# Fitting a minibinder to a DNA repair methyltransferase

We start with a helical, 72-residue minibinder that lays its second and third helices against the target, a methylated-DNA--[protein]-cysteine S-methyltransferase from Photobacterium.

Starting design: SMEELMPRIADEAEEFIRNYDFEDQELKENMLKLLKMLRDGEVDDYGDQLRVVAHNLAQYDDRFQDAYEILA

Target: MAVMMYYDVIDTVLGKIYLLADSKGLRQLTVGSAGFCPDSSWEHDPDAMKPYTNQLTEYLSGKRQKFTIPLAPQGTPFQQQVWQTLTEIPFGETFNYQQIADKLGTSNAAPAIGITRNVNPIPIIIPCHRVLNSNNSLCNYRYGQEVVSQLLALESGQLSLIPTIIK

Predicted structure:
């Protein structure tokens, strides 16, 4: 079986977060709405997903600033270059589109960078929340600007996004 | 042919983008700007960049998933 897809879910202040991986690495992170449903072909395997869920939990609790898990986002060669470049934005910092374009070595890439950020399959870990929009304000995020605000507040040391009190 | 297909996909994408009610205006503006740059010859890899637009639009309309796959 060359491609077996595994997933797990964790509960966070941001809601349920689903992680999907295969033998090449993490493929997808979804901040779940009530309607999200894992594909029936995916195997729920918390043990297989432990390396990914452990690091995400550590990050969301404020105890991790860098990820060392393998990432395998699916996209065009250009999209993969953009997502890789986003991973280079340090924890707690923000870059605008021109700074990303400069790191890619292409001066006319800014519109495509903005488009590519929007379809980031592994948000949080590929840190598109660290990218400012054209007006240097918080980006419009697929899961809402509140999620961006919470991630940036976590990175400034102001909160944890993992529930610490069991009810 | 691909030479005939790519401009037609770009035209369909532009028409869709201009008529769709996007909540994210920056995304809309970035897509229209990229399509203009494609028309003006300001991009090195037309097909690859059109795929970037098609990939985004596939979230809204399945015809652009077909375009994304065809442009591969």
């Amino acid at each position: 079986m060359a491609v077996m897809m595994y997933y797990d879910v964790i509960d966070t202040v941001l809601g349920k977060i689903y992680l999907l991986a295969d033998s090449k690495g993490l493929r997808q992170l979804t901040v779940g709405s009530a309607g999200f449903c894992p594909d029936s072909s995916w195997e729920h395997d918390p043990d297989a997903m432990k390396p990914y869920t452990n690091q995400l939990t550590e990050y969301l609790s404020g105890k991790r600033q860098k990820f060392t898990i393998p990432l395998a986002p699916q996209g065009t060669p250009f999209q993969q270059q953009v997502w890789q470049t986003l991973t280079e934005i340090p924890f707690g910092e923000t870059f605008n589109y021109q700074q990303i374009a400069d790191k890619l070595g292409t001066s006319n890439a800014a519109p495509a960078i903005g488009i590519t950020r929007n379809v980031n399959p592994i948000p949080i870990i590929i840190p598109c929340h660290r990218v400012l929009n054209s007006n240097n304000s918080l980006c419009n995020y697929r899961y809402g600007q509140e999620v961006v605000s919470q991630l940036l507040a976590l990175e400034s040391g102001q909160l944890s996004l993992i529930p610490t009190i069991i009810k | 042919s691909m030479e005939e297909l790519m401009p037609r996909i770009a035209d369909e994408a532009e028409e869709f983008i201009r008529n769709y009610d996007f909540e994210d205006q920056e995304l809309k503006e970035n897509m229209l700007k990229l399509l203009k740059m494609l028309r003006d010859g300001e991009v090195d890899d037309y097909g690859d960049q059109l795929r970037v637009v098609a990939h985004n639009l596939a979230q809204y309309d399945d015809r652009f998933q077909d375009a994304y796959e065809i442009l591969a």

At the centre, binder residues Leu27, Met31, Leu34 and Val52 gather around target Ile115. On the polar rim, binder Asp24, Glu26, His55 and Gln59 make hydrogen bonds. Nothing here is measured: every structure and outcome comes from computation.

We compare each candidate with the baseline, the best design so far. Mutations are always in the binder, and residues numbered above 72 belong to the target.

## 1. p.Gln49Ser and p.Arg51Met

In helix 3, Gln49 grazes target Phe78 and Ala112, while Arg51 rests against Thr76. Together, these mutations are predicted to diminish binding sharply. Met51 keeps Thr76, but Ser49 makes no lasting contact. Lost reach or lost charge could be responsible.

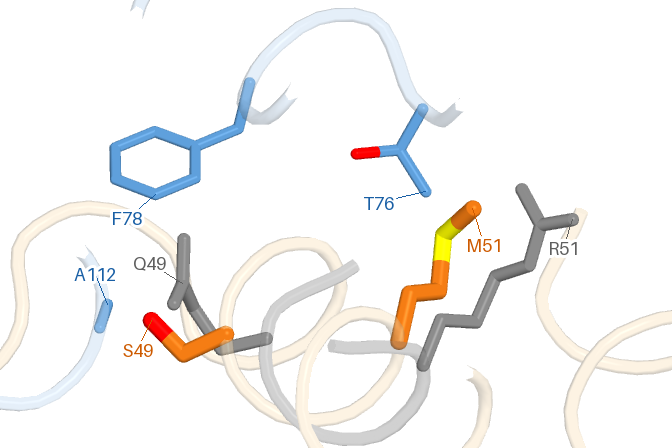
Mutations p.Gln49Ser and p.Arg51Met, with old side chains gray, new ones orange, and target Thr76, Phe78 and Ala112 blue. Dashes in these pictures mark polar contacts in a single prediction; the discussion ignores those that don't recur across predictions.

## 2. p.His55Ser

Further along helix 3, His55 hydrogen-bonds to target Gln79. The serine version is a poorer predicted binder. It still makes that bond, so the ring's bulk probably contributes something too.

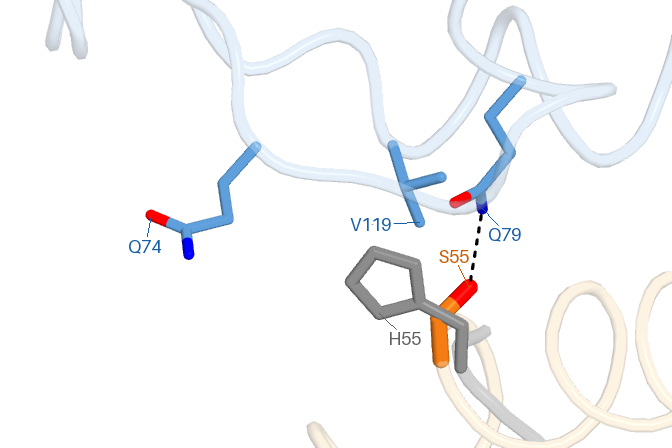
Mutation p.His55Ser beside target Gln74, Gln79 and Val119.

## 3. p.Val53Met

Val53, also in helix 3, just brushes target Ile115. Methionine is predicted to be harmful. Despite its length, it gets no better hold on Ile115. Val52 gains Thr76 while Glu26 eases off Tyr97, suggesting that the extra bulk shifts the binder.

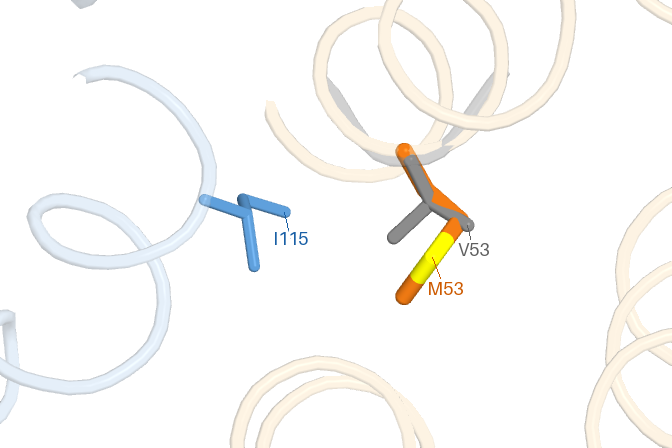
Mutation p.Val53Met with target Ile115.

## 4. p.Asn30Ser and p.Asp48Gln

Asn30 in helix 2 lies against target Pro111 and Ile115; Asp48 in helix 3 skims Thr76, Pro77 and Phe78. This candidate is predicted to bind more weakly. Yet Ser30 keeps both partners, Gln48 bonds to Phe78's backbone, and Glu26 trades Tyr97 packing for a bond to Asn133. The contacts offer no clear explanation.

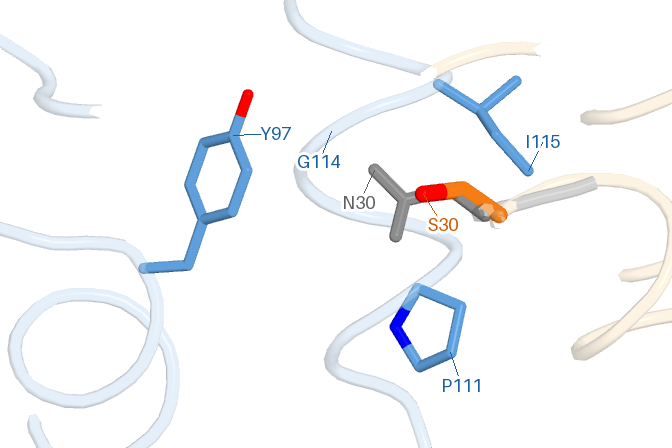
Mutation p.Asn30Ser among target Tyr97, Pro111, Gly114 and Ile115.

## 5. p.Leu34Ala

From helix 2, Leu34 covers target Ala112 and Ile115. Alanine is predicted to be very harmful, and the binder can no longer be placed reliably. A lone methyl group probably leaves a hole in the hydrophobic centre.

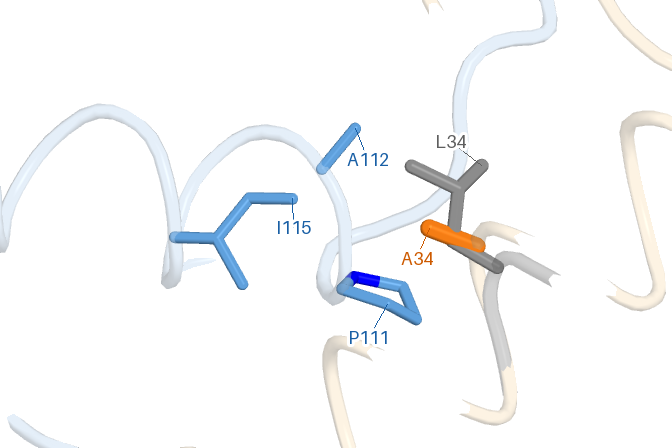
Mutation p.Leu34Ala beside target Pro111, Ala112 and Ile115.

## 6. p.Asn30Asp and p.Gln49Gly

We return to Asn30, against target Pro111 and Ile115, and Gln49, near Phe78 and Ala112. The result is a much poorer predicted binder. Asp30 keeps its neighbours, while Gly49 loses touch. Charge beside a nonpolar patch may be costly, and glycine may loosen helix 3.

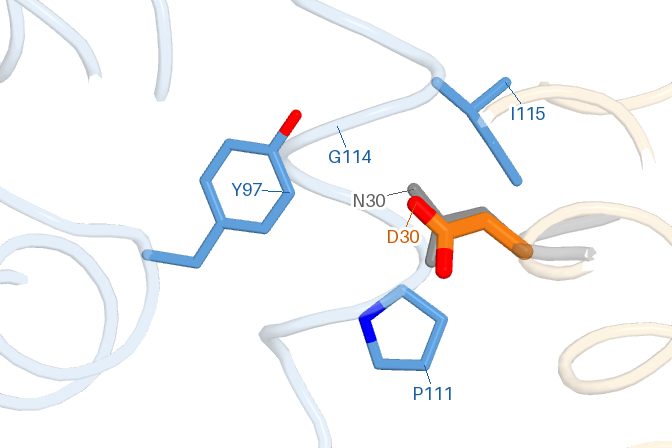
Mutation p.Asn30Asp with target Tyr97, Pro111, Gly114 and Ile115.

## 7. p.Gln49Ala

Now Gln49, lightly touching target Phe78 and Ala112, changes alone. The mutation is predicted to diminish binding. Ala49 falls short of the target, and Asn56 slips off Val119. Since alanine suits helices, glutamine's reach itself seems useful.

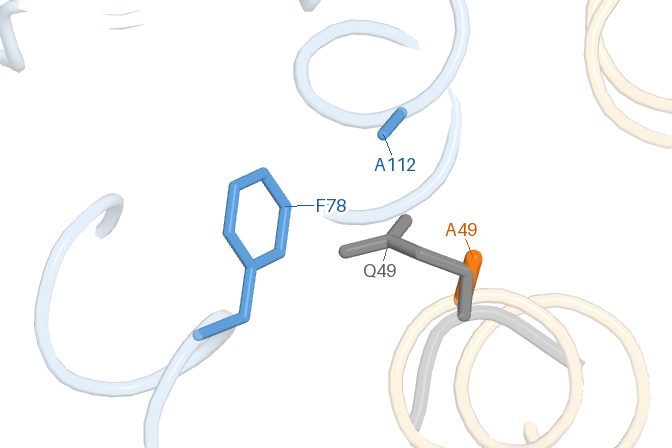
Mutation p.Gln49Ala near target Phe78 and Ala112.

## 8. p.Asn30Tyr and p.Gln59Ile

Asn30 sits against target Pro111 and Ile115, and Gln59 in helix 3 hydrogen-bonds to Asn118. This candidate is predicted to bind far more weakly, and no dependable arrangement emerges. Tyrosine may be too large, and isoleucine's side chain cannot hydrogen-bond; either could matter.

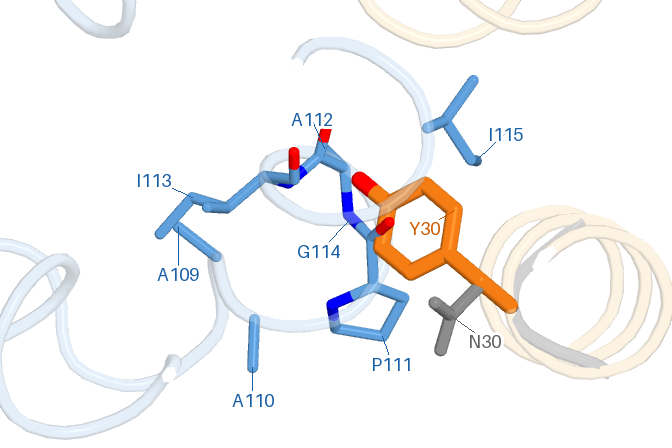
Mutation p.Asn30Tyr, overlaid on the baseline pose, with target residues Ala109 through Ile115.

## 9. p.Asn30Tyr and p.Lys33Arg

One turn apart, Asn30 and Lys33 both meet target Pro111, with Asn30 also reaching Ile115. The pair is predicted to be severely harmful, again leaving the placement uncertain. Crowding by the shared tyrosine is a plausible cause, although we never see that mutation alone.

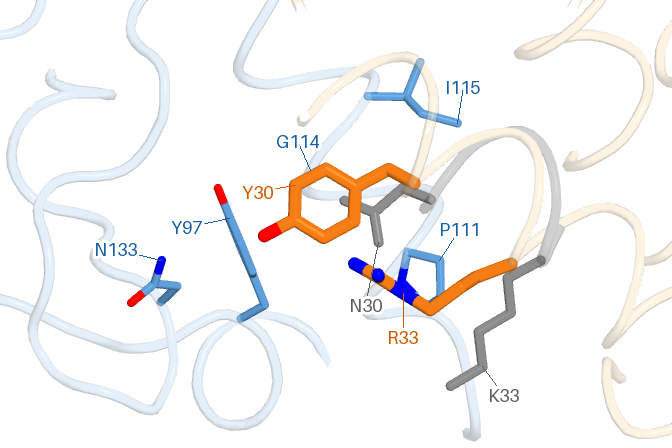
Mutations p.Asn30Tyr and p.Lys33Arg with target Tyr97, Pro111, Ile115 and Asn133.

## 10. p.Glu42Gln and p.Tyr68Ser

Loop residue Glu42 has no regular target partner; Tyr68 in helix 4 grazes Gly75, Thr76 and Gln79. We get a poorer predicted binder. Neither replacement engages the target, and Glu26 loses its bonds to Ser134. The ring may help seat the binder, though the charge change could also count.

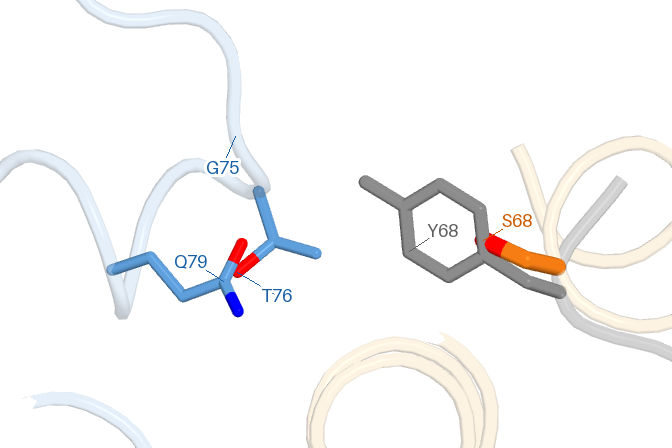
Mutation p.Tyr68Ser near target Gly75, Thr76 and Gln79.

## 11. p.Asp24Leu and p.Arg51Val

Asp24, in the loop before helix 2, hydrogen-bonds to target Asn140, and Arg51 leans on Thr76. These mutations are predicted to diminish binding greatly. Val51 retains Thr76. Leu24 touches Asn118 and Asn140 without bonding, and Glu26 loses several contacts, so these positions may prefer polar side chains.

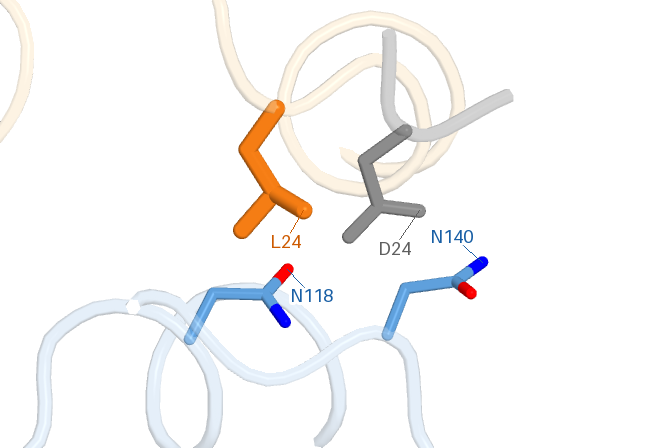
Mutation p.Asp24Leu beside target Asn118 and Asn140.

## 12. p.Glu26Asp

Early in helix 2, Glu26 hydrogen-bonds to target Tyr97 and Ser134 and touches Asn133. Shortening it by one carbon is predicted to boost binding. Asp26 keeps those partners and adds a salt bridge to Arg117, apparently placing its charge better. This becomes our baseline.

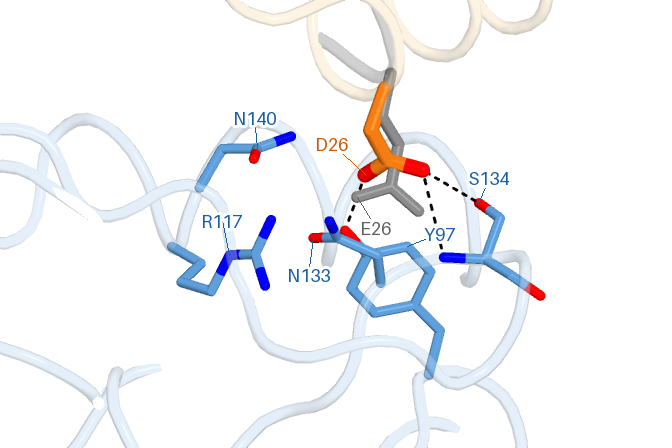
Mutation p.Glu26Asp among target Tyr97, Arg117, Asn133 and Ser134.

## 13. p.Asp26Glu and p.Arg51Met

Asp26 now links target Tyr97, Arg117 and Ser134, while Arg51 still meets Thr76. This candidate is predicted to bind much more weakly. Glu26 lacks the salt bridge and the Tyr97 hydrogen bond, which likely explains some of the loss. Met51 keeps Thr76, but may share the blame.

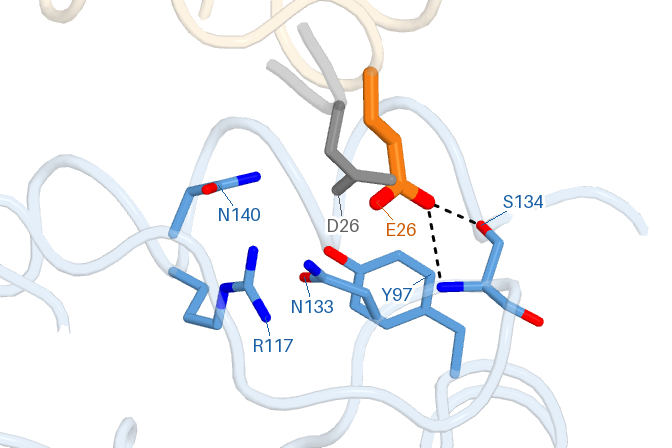
Mutation p.Asp26Glu among target Tyr97, Arg117, Asn133 and Ser134.

## 14. p.Val53Ala

Val53 has only glancing contact with target Ile115. Trimming it is predicted to be very harmful. Ala53 loses touch, Arg51 leaves Thr76, and His55 leaves Val119. With methionine also disfavored, valine may be the size that holds helix 3 in position.

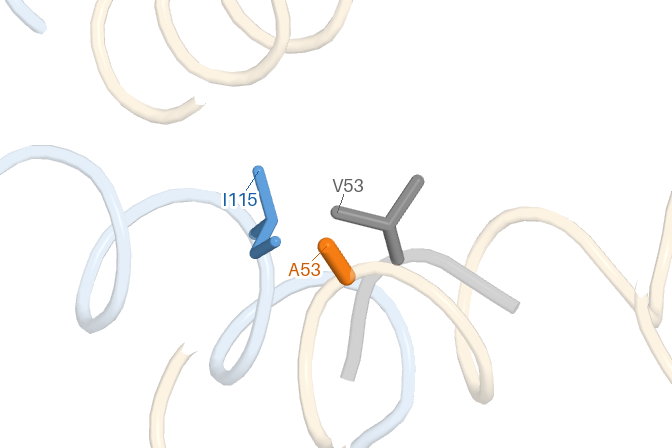
Mutation p.Val53Ala with target Ile115.

## 15. p.Met31Ile and p.Asn56Ala

Met31 in helix 2 presses on target Ile115. Asn56 in helix 3 contacts Ile115 and Val119, bonding to Asn118 and the Ile115 backbone. The pair is predicted to be helpful, and both mutations join the baseline.

Ile31 keeps its contact, while Ala56 gives up the bonds. Asn30 and Leu34 regain their hold on Ile115, and His55 settles against Gln79. Perhaps the surfaces now fit more closely, but we cannot credit either mutation alone.

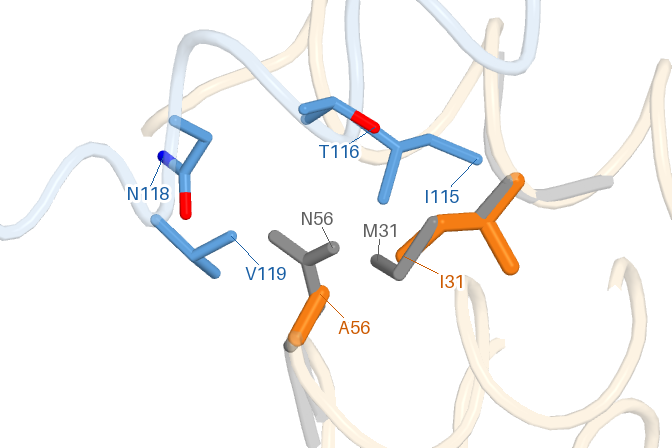
Mutations p.Met31Ile and p.Asn56Ala with target Ile115, Thr116, Asn118 and Val119.

## 16. p.Asp24Ser

Here Asp24, bonded to target Asn140, changes by itself. Serine makes a far poorer predicted binder. It bonds to Asn118 instead, and Asp26 loses both Tyr97 and Arg117. Asp24 therefore seems to position its acidic neighbour as well as making its own contact.

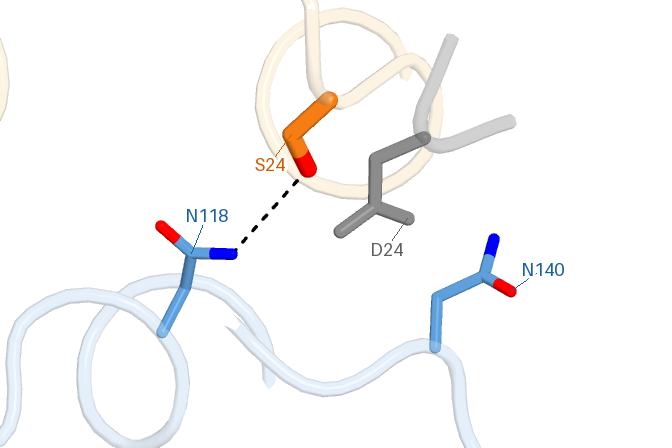
Mutation p.Asp24Ser beside target Asn118 and Asn140.

## 17. p.Val52Phe

Val52 in helix 3 nestles against target Phe78 and Ile115. Phenylalanine is predicted to diminish binding drastically, and the model yields no trustworthy complex. The ring suits a hydrophobic site chemically, but probably cannot fit.

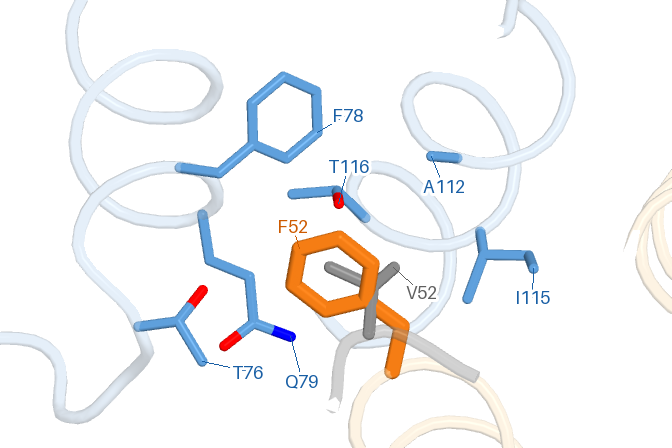
Mutation p.Val52Phe among target Thr76, Phe78, Ala112 and Ile115.

## 18. p.Tyr68Phe

In this baseline, Tyr68 rests on target Thr76. Removing its hydroxyl is predicted to be harmless, with no real gain. Phe68 makes the same contact, suggesting that the ring suffices. The baseline keeps tyrosine.

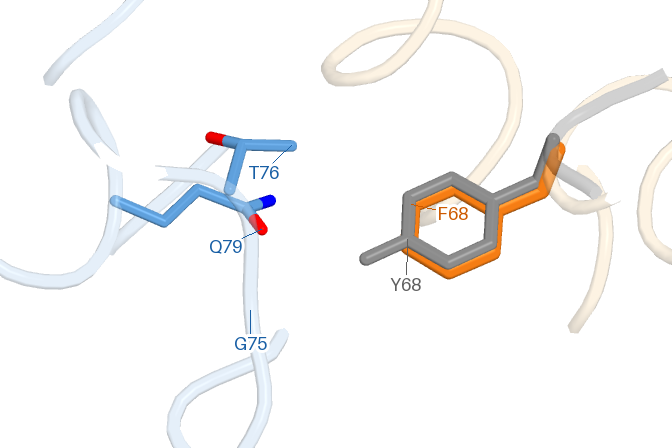
Mutation p.Tyr68Phe near target Gly75, Thr76 and Gln79.

## 19. p.Gln25Ile and p.Arg51Glu

Gln25 in helix 2 brushes target Asn140, and Arg51 lies along Thr76. This candidate is predicted to bind far more weakly. Glu51 keeps Thr76, Ile25 disengages, Asp24 loses its bond to Asn140, and Asp26 swaps Tyr97 for Asn140. That disturbed network or the charge reversal could be responsible.

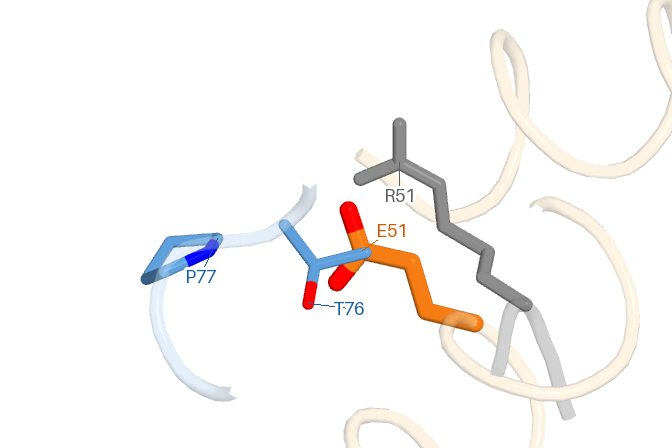
Mutation p.Arg51Glu beside target Thr76 and Pro77.

## What this target wants

Candidate 15 is the best overall. Carrying p.Glu26Asp, p.Met31Ile and p.Asn56Ala, it is predicted to bind far more tightly than the start, with a confidently modelled interface.

Final design: SMEELMPRIADEAEEFIRNYDFEDQDLKENILKLLKMLRDGEVDDYGDQLRVVAHALAQYDDRFQDAYEILA

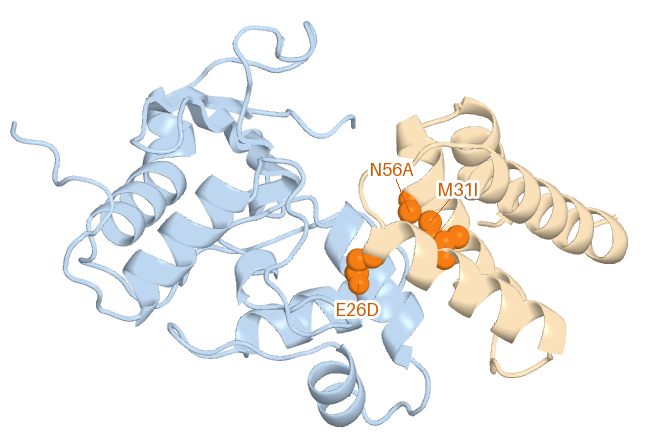
The final complex, with target pale blue, binder pale orange and mutated side chains as orange spheres.

The predictions favor a closely fitted hydrophobic centre: binder Leu27, Ile31, Leu34 and Val52 around target Ile115, with Val53 alongside. Ile31 and the small Ala56 are supported only as a pair.

At the rim, they favor short acids, Asp24 for target Asn140 and Asp26 for Tyr97, Arg117 and Ser134. They also favor Gln49 and His55, and accept either tyrosine or phenylalanine at 68. Asn30, Arg51 and Gln59, which ends up bonding to target Asn118 and Arg142, seem worth keeping, though none changes alone.

Above all, the predictions argue against shrinking Leu34 or Val53, putting a bulky ring at 52 or probably 30, and giving up the aspartate at 24.